Student: A phenylalanine sits at the start of a helix in this target, a response regulator from an unclassified Pararhizobium. How does a 71-residue minibinder fit around it?

The target sequence: MSALNTPATFQSVLVLEDNFLIALEAEYILTSLGVETVHIASTIDEAMVIVDQHGLDFALLDVQLGNDNSFAFAALLKERGIPFGFCSGYGDGVSAPAALGNVPKISKPFDQQSFANALESIRDGA

The starting binder: SEAARLFRRVLRRAAELFRYLAREGREEEVRQLDEFLEQFYEKFEDEEDGDHRIRLARRYLEVLESVMDRQ

The two are predicted to dock like this:
Amino acid sequence: MSALNTPATFQSVLVLEDNFLIALEAEYILTSLGVETVHIASTIDEAMVIVDQHGLDFALLDVQLGNDNSFAFAALLKERGIPFGFCSGYGDGVSAPAALGNVPKISKPFDQQSFANALESIRDGA
Amino acid sequence: SEAARLFRRVLRRAAELFRYLAREGREEEVRQLDEFLEQFYEKFEDEEDGDHRIRLARRYLEVLESVMDRQ
Repeated sequence: MSALNTPATFQSVLVLEDNFLIALEAEYILTSLGVETVHIASTIDEAMVIVDQHGLDFALLDVQLGNDNSFAFAALLKERGIPFGFCSGYGDGVSAPAALGNVPKISKPFDQQSFANALESIRDGA
Repeated sequence: SEAARLFRRVLRRAAELFRYLAREGREEEVRQLDEFLEQFYEKFEDEEDGDHRIRLARRYLEVLESVMDRQ
């Protein structure tokens, strides 16, 4: 039997989001869906520290971070084998580079079902 | 309706947090709260199911109260 059929509680998840209320909203949703630990980073530098210190099951990355984007960081996560998805606001309009692959996308304003679908997609993508 | 009552509670808590942040000179957090509330208004207006409206308003209220508790 595949290890992918074991209990699928996500233990450790990163949220990279510079708006602290939106980050807490994501934490609320993820916790209600059974995630044990949510790490919040407001900058890529903070996110890198978390990646280096913790084994992450999944990362949710805001596409826009001030005047920058999260695509280079996403490429690093892909290289390290950490699954990730993007969230984007209304009118962001920026498509993820094709080299990052087919990853879950969540639109703001947040919908709890979209988070559930993204987590299910990660669990099923093995 | 319960959704309308919760919507008004979100507005009241947000106003309290706006006043607190503004008095403390925390202008970036005021802008972030403004963005958060704009997303709430947009989603609440688009949602037609009463139970979903209640769930949405509760989520936003919980986040606001969590932020206020950390102050």

Tutor: That is the target's F20, which forms a hydrophobic patch with L21, I22 and L24. Nearby lie its acidic E25 and E27 and a loop carrying P109 and F110. The binder covers this site with helices 2 and 3. All structures and changes in binding here are computed predictions, not laboratory measurements. Each round edits the best design so far, called the reference.

Student: What comes of R to K at position 59 with V to L at position 67?

Tutor: The modelled interaction gets much weaker. In the reference, binder R59 on helix 3 lies against target E25, Y28 and I29, forms a salt bridge with E25 and hydrogen-bonds to the F110 backbone. Binder V67 touches target F20 and L21. The variant has no reliable placement. Lysine may be unable to reproduce arginine's bonding, or leucine may crowd the patch.

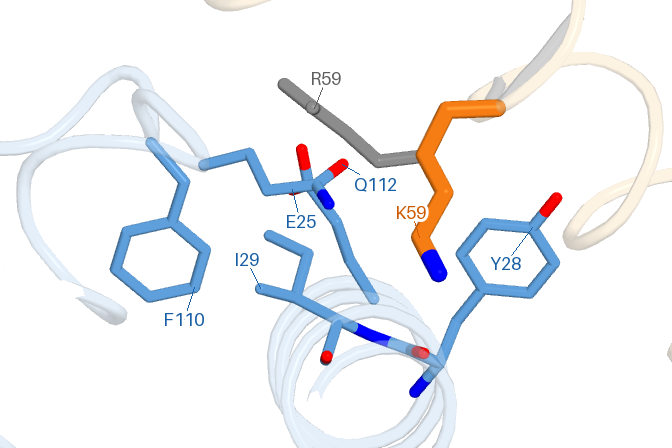
R to K at position 59, overlaid on the reference pose, with the old side chain gray, the new one orange and target E25, Y28, I29, F110 and Q112 blue. Only one of the repeated predictions is pictured each time, with dashes for its possible hydrogen bonds; the text goes by what most predictions agree on, which may be fewer bonds.

Student: And Q to V at position 32?

Tutor: That is predicted to destabilize the complex severely. From helix 2, binder Q32 rests on target N19 and F20 and hydrogen-bonds to the backbone of D18 and F20, while its own backbone bonds to N19. Valine's side chain cannot form hydrogen bonds, which may be why no trustworthy arrangement emerges.

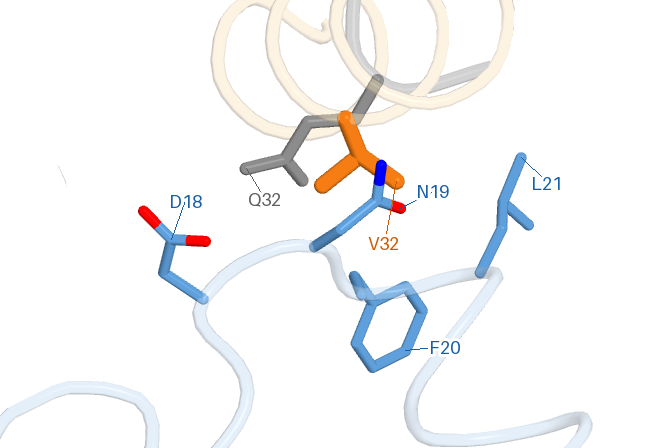
Q to V at position 32, beside target D18, N19, F20 and L21.

Student: What about F to M at position 36?

Tutor: The predicted interaction is far weaker. Binder F36, in the middle of the helix 2 face, presses on target L21, I22 and E25. With methionine the binder's placement is uncertain. A flexible chain probably cannot replace the broad, rigid ring, even though both are hydrophobic.

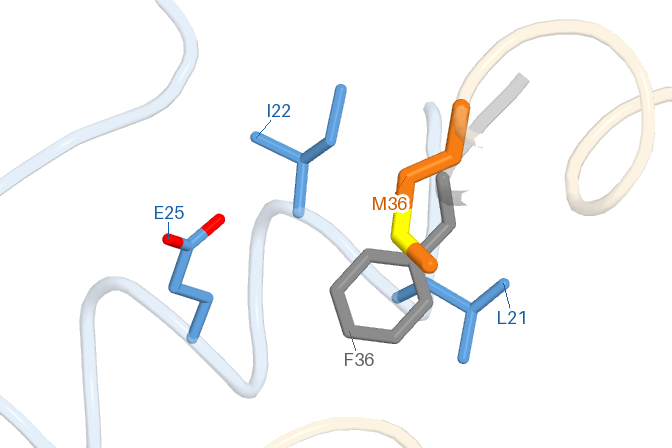
F to M at position 36, beside target L21, I22 and E25.

Student: How do L to F at position 17 and Q to F at position 32 fare?

Tutor: Together they greatly weaken the modelled interaction, leaving no dependable pose. Binder L17, on helix 1, only grazes target L21 in the reference. Losing the polar group of binder Q32 is a plausible cause, as with valine, though either new ring could also be too bulky.

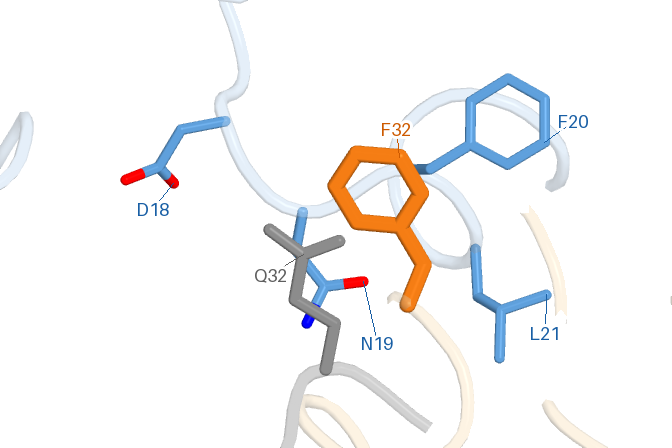
Q to F at position 32, near target D18, N19, F20 and L21.

Student: What does E to F at position 35 do?

Tutor: It is predicted to destabilize the complex. Binder E35, on helix 2, touches target I22 and hydrogen-bonds to N19. Phenylalanine keeps the I22 contact but loses the bond, suggesting that extra hydrophobic surface does not compensate for a polar partner here.

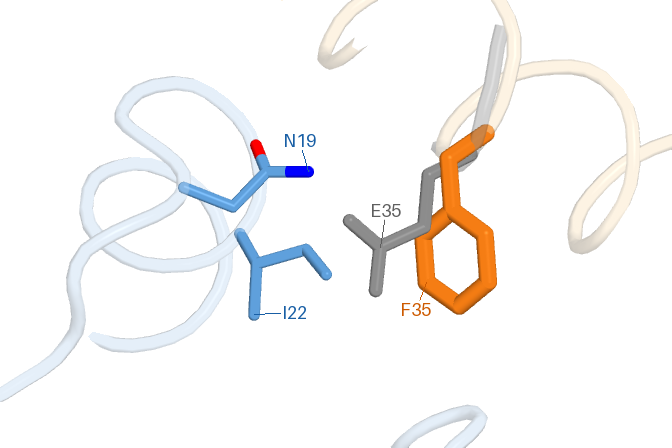
E to F at position 35, with target N19 and I22.

Student: And E to M at position 62 with L to Y at position 64?

Tutor: The modelled interaction gets weaker. On helix 3, binder residue 62 lies against target Y28 either way. Binder L64 brushes target L21, whereas tyrosine finds no lasting contact. Binder R59 also stops packing against target E25, so the helix may sit differently, but neither edit can be singled out.

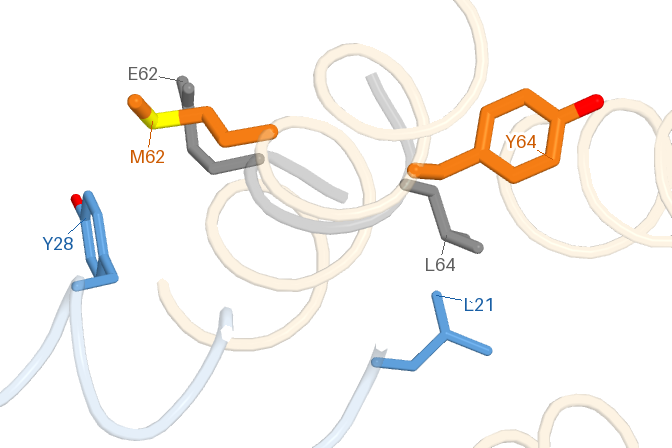
E to M at position 62 and L to Y at position 64, with target L21 and Y28.

Student: What happens with S to K at position 66 and V to A at position 67?

Tutor: The modelled interaction gets much stronger, and this becomes the reference. Binder S66, on helix 3, has no steady partner, but lysine lies along target L24 and forms a salt bridge with E27. Alanine only skims target F20, L21 and L24, where valine rested on F20 and L21. Meanwhile binder L17 settles onto target L21, and binder R70 eases off target L24. Lysine's long chain and charged tip seem suited to a hydrophobic patch with an acidic rim, and alanine may ease the fit, but their contributions cannot be separated.

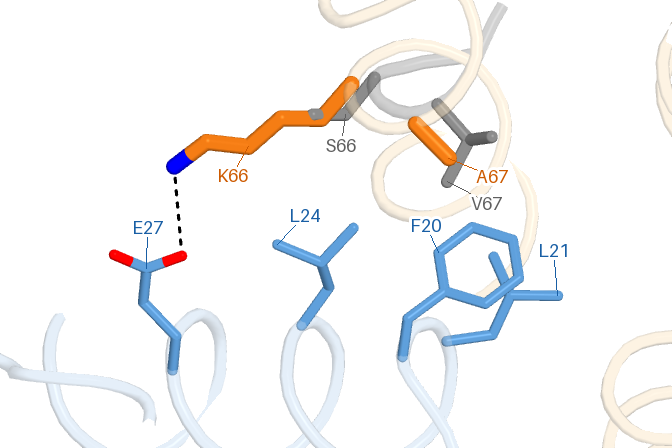
S to K at position 66 and V to A at position 67, with target F20, L21, L24 and E27.

Student: How about F to S at position 36 with K to Q at position 43?

Tutor: A large destabilization is predicted. Serine retains target L21 but gives up the ring's contacts with I22 and E25. Binder K43, on helix 2, has a salt bridge to target D111 in this reference; glutamine instead touches P109 and bonds to the F110 backbone. Binder L17 loses its packing on target L21, as do binder Q39 and E42 on target P109. Given the methionine result, the missing ring is the likelier cause.

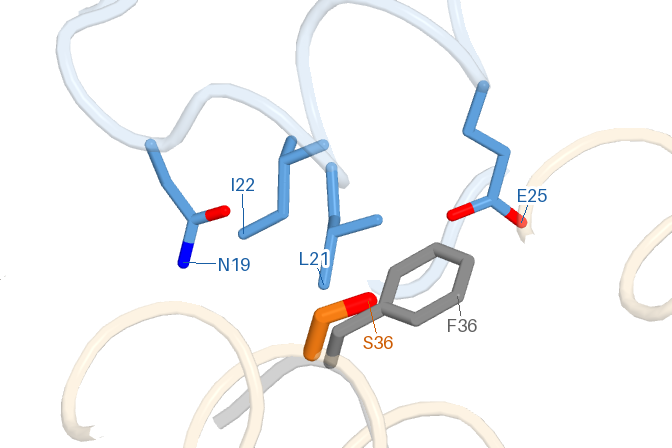
F to S at position 36, near target N19, L21, I22 and E25.

Student: And K to A at position 43?

Tutor: That is predicted to stabilize the complex, and it is carried forward. The salt bridge to target D111 disappears, and alanine sits against target P109. A methyl group may suit the proline ring, while an exposed salt bridge often contributes little because water competes for the charges.

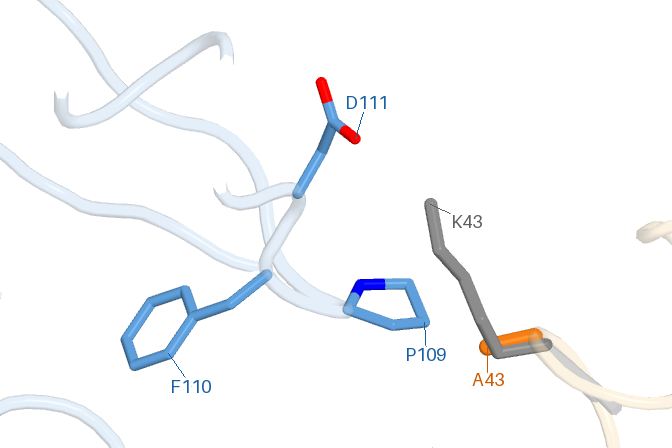
K to A at position 43, with target P109, F110 and D111.

Student: What follows from E to R at position 29 with V to T at position 63?

Tutor: The computed interaction weakens sharply. Binder residue 29, on helix 2, still touches target F20, and residue 63, on helix 3, still meets target L21, L24 and E25, so the contacts do not explain it. Burying threonine's hydroxyl among leucines could be costly, as could the charge reversal.

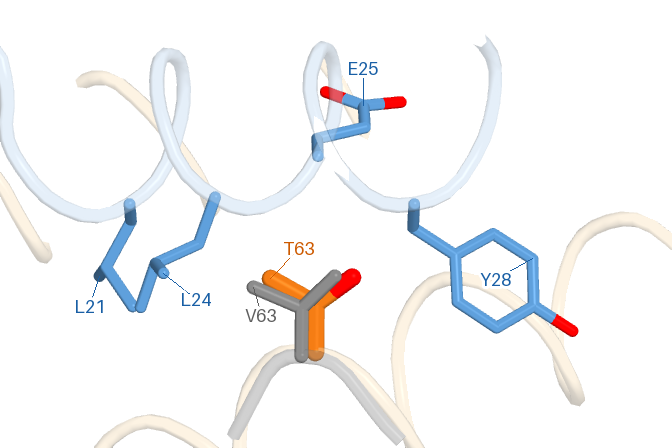
V to T at position 63, with target L21, L24, E25 and Y28.

Student: What of Q to N at position 32 with R to A at position 70?

Tutor: The pair is predicted to destabilize the complex greatly. Asparagine keeps the links to target N19 but loses the F20 packing and the bonds to the D18 and F20 backbone. Binder R70, near the end of helix 3, only brushes target L24 and E27, and alanine has no steady contact. The larger loss appears to be at 32, though this round does not isolate it.

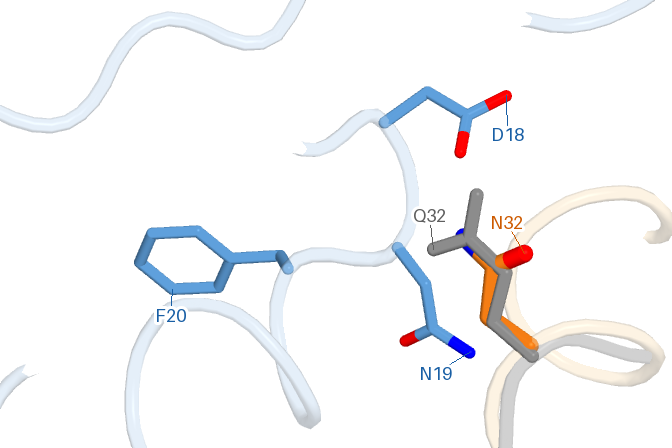
Q to N at position 32, beside target D18, N19 and F20.

Student: And L to M at position 17 with Y to H at position 60?

Tutor: Here the modelled interaction gets weaker. Methionine touches target L21 just as leucine does. Binder Y60, on helix 3, packs against and hydrogen-bonds to target E25, which histidine scarcely reaches. Binder R59 also loses its packing there, although binder E62 gains a bond to target Y28. A looser hold on E25 may be responsible.

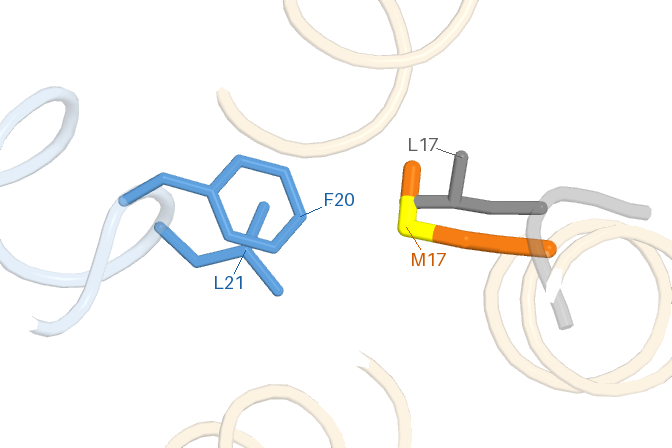
L to M at position 17, with target F20 and L21.

Student: How do R to F at position 59 and E to M at position 62 turn out?

Tutor: They make the predicted interaction far weaker. Phenylalanine still covers target E25, Y28 and I29, but cannot form the salt bridge or the bond to the F110 backbone. Methionine keeps the Y28 contact. Binder Y60 also lets go of target E25, and binder E42 of target P109. Packing alone seems insufficient at 59, although methionine at 62 appears in an earlier weaker variant too.

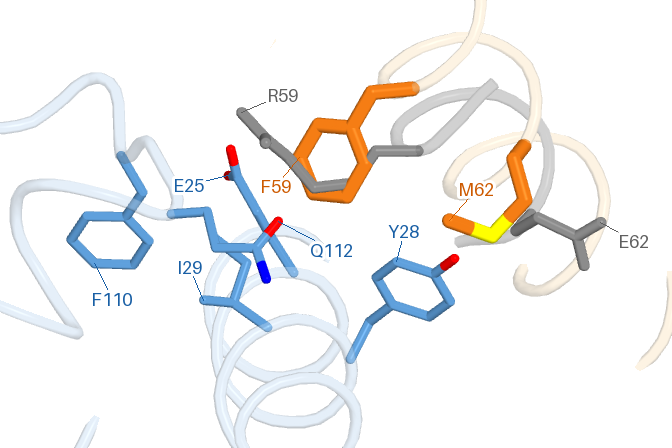
R to F at position 59 and E to M at position 62, with target E25, Y28, I29, F110 and Q112.

Student: What about Q to Y at position 39 with E to A at position 62?

Tutor: The modelled interaction gets stronger, and both edits join the reference. Binder Q39, on helix 2, leans on target K108 and P109; tyrosine keeps these and adds I22. Alanine still touches target Y28. The ring may help by spanning the gap between the target's helix and loop, and removing a negative charge near an acidic surface may help too.

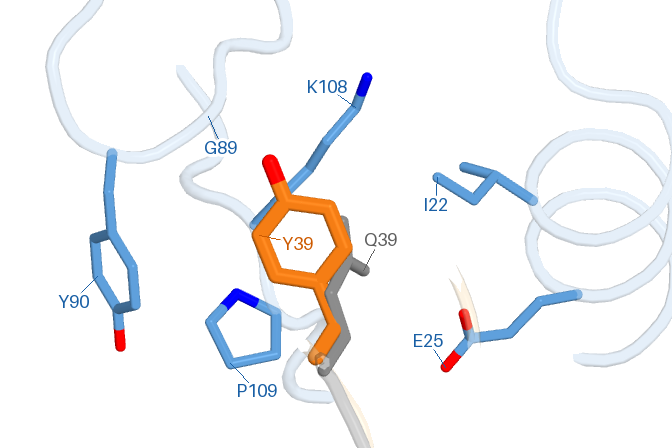
Q to Y at position 39, with target I22, E25, G89, Y90, K108 and P109.

Student: And L to I at position 21 of the binder, with Q to D at position 32?

Tutor: The predicted interaction is essentially unchanged, so the reference stays. The binder's L21, on helix 1, grazes target F20, and isoleucine has no lasting contact. Aspartate loses the bond to the target's D18 backbone but keeps the packing and hydrogen bonds with N19 and F20. Glutamine's length therefore seems dispensable in this setting. Engaging F20, which the similarly sized asparagine fails to do, may matter more.

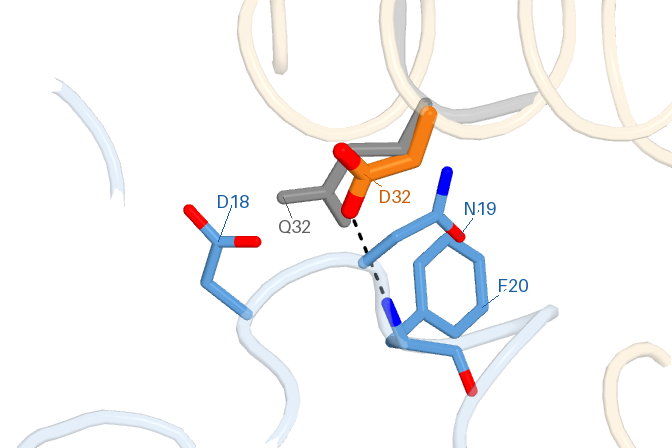
Q to D at position 32, beside target D18, N19 and F20.

Student: What does V to K at position 63 do?

Tutor: It is predicted to destabilize the complex heavily. Binder V63 nestles against target L21, L24 and E25, and the variant cannot be placed with confidence. Despite the nearby glutamate, this spot probably needs a compact nonpolar side chain, which also fits the threonine round.

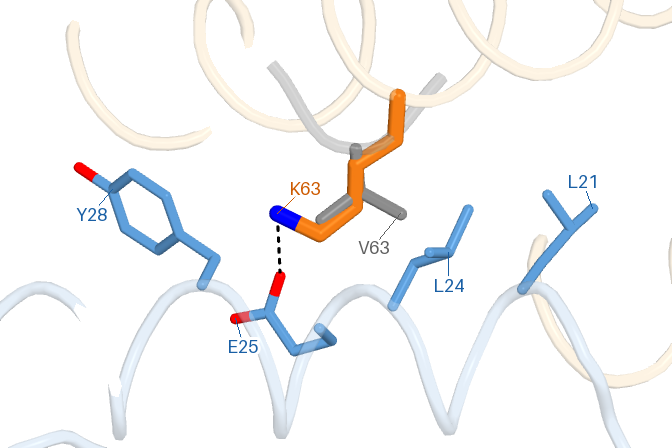
V to K at position 63, with target L21, L24, E25 and Y28.

Student: Which design is best overall?

Tutor: The one carrying Y39, A43, A62, K66 and A67. Its interface is confidently predicted, and its modelled interaction is much stronger than the starting binder's.

Its sequence: SEAARLFRRVLRRAAELFRYLAREGREEEVRQLDEFLEYFYEAFEDEEDGDHRIRLARRYLAVLEKAMDRQ

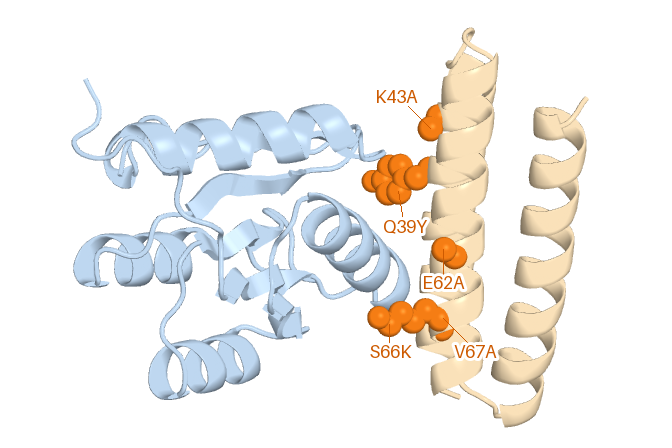
The final complex, with the target pale blue, the binder pale orange and side chains that differ from the start as orange spheres.

Student: So what does this target want from a binder?

Tutor: The predictions favor a hydrophobic center over the target's patch, with the binder's aromatic F36 and compact V63 flanked by L17 and L33. Around it they favor specific polar partners: glutamine or aspartate at 32 for the target's F20 backbone, binder E35 for target N19, and binder R59 and Y60 for target E25.

Toward the edges, they favor alanine at 43 against target P109. Tyrosine at 39 with alanine at 62, and lysine at 66 with alanine at 67, are supported only as pairs. In the final model, binder K66 and R70 both form salt bridges with target E27, and binder E42 rests on target Y90.

The predictions argue against removing the ring at 36, putting lysine at 63, or making 32 or 35 nonpolar. Less certainly, since those edits come in pairs, they also disfavor threonine at 63 and replacing the binder's R59 or Y60.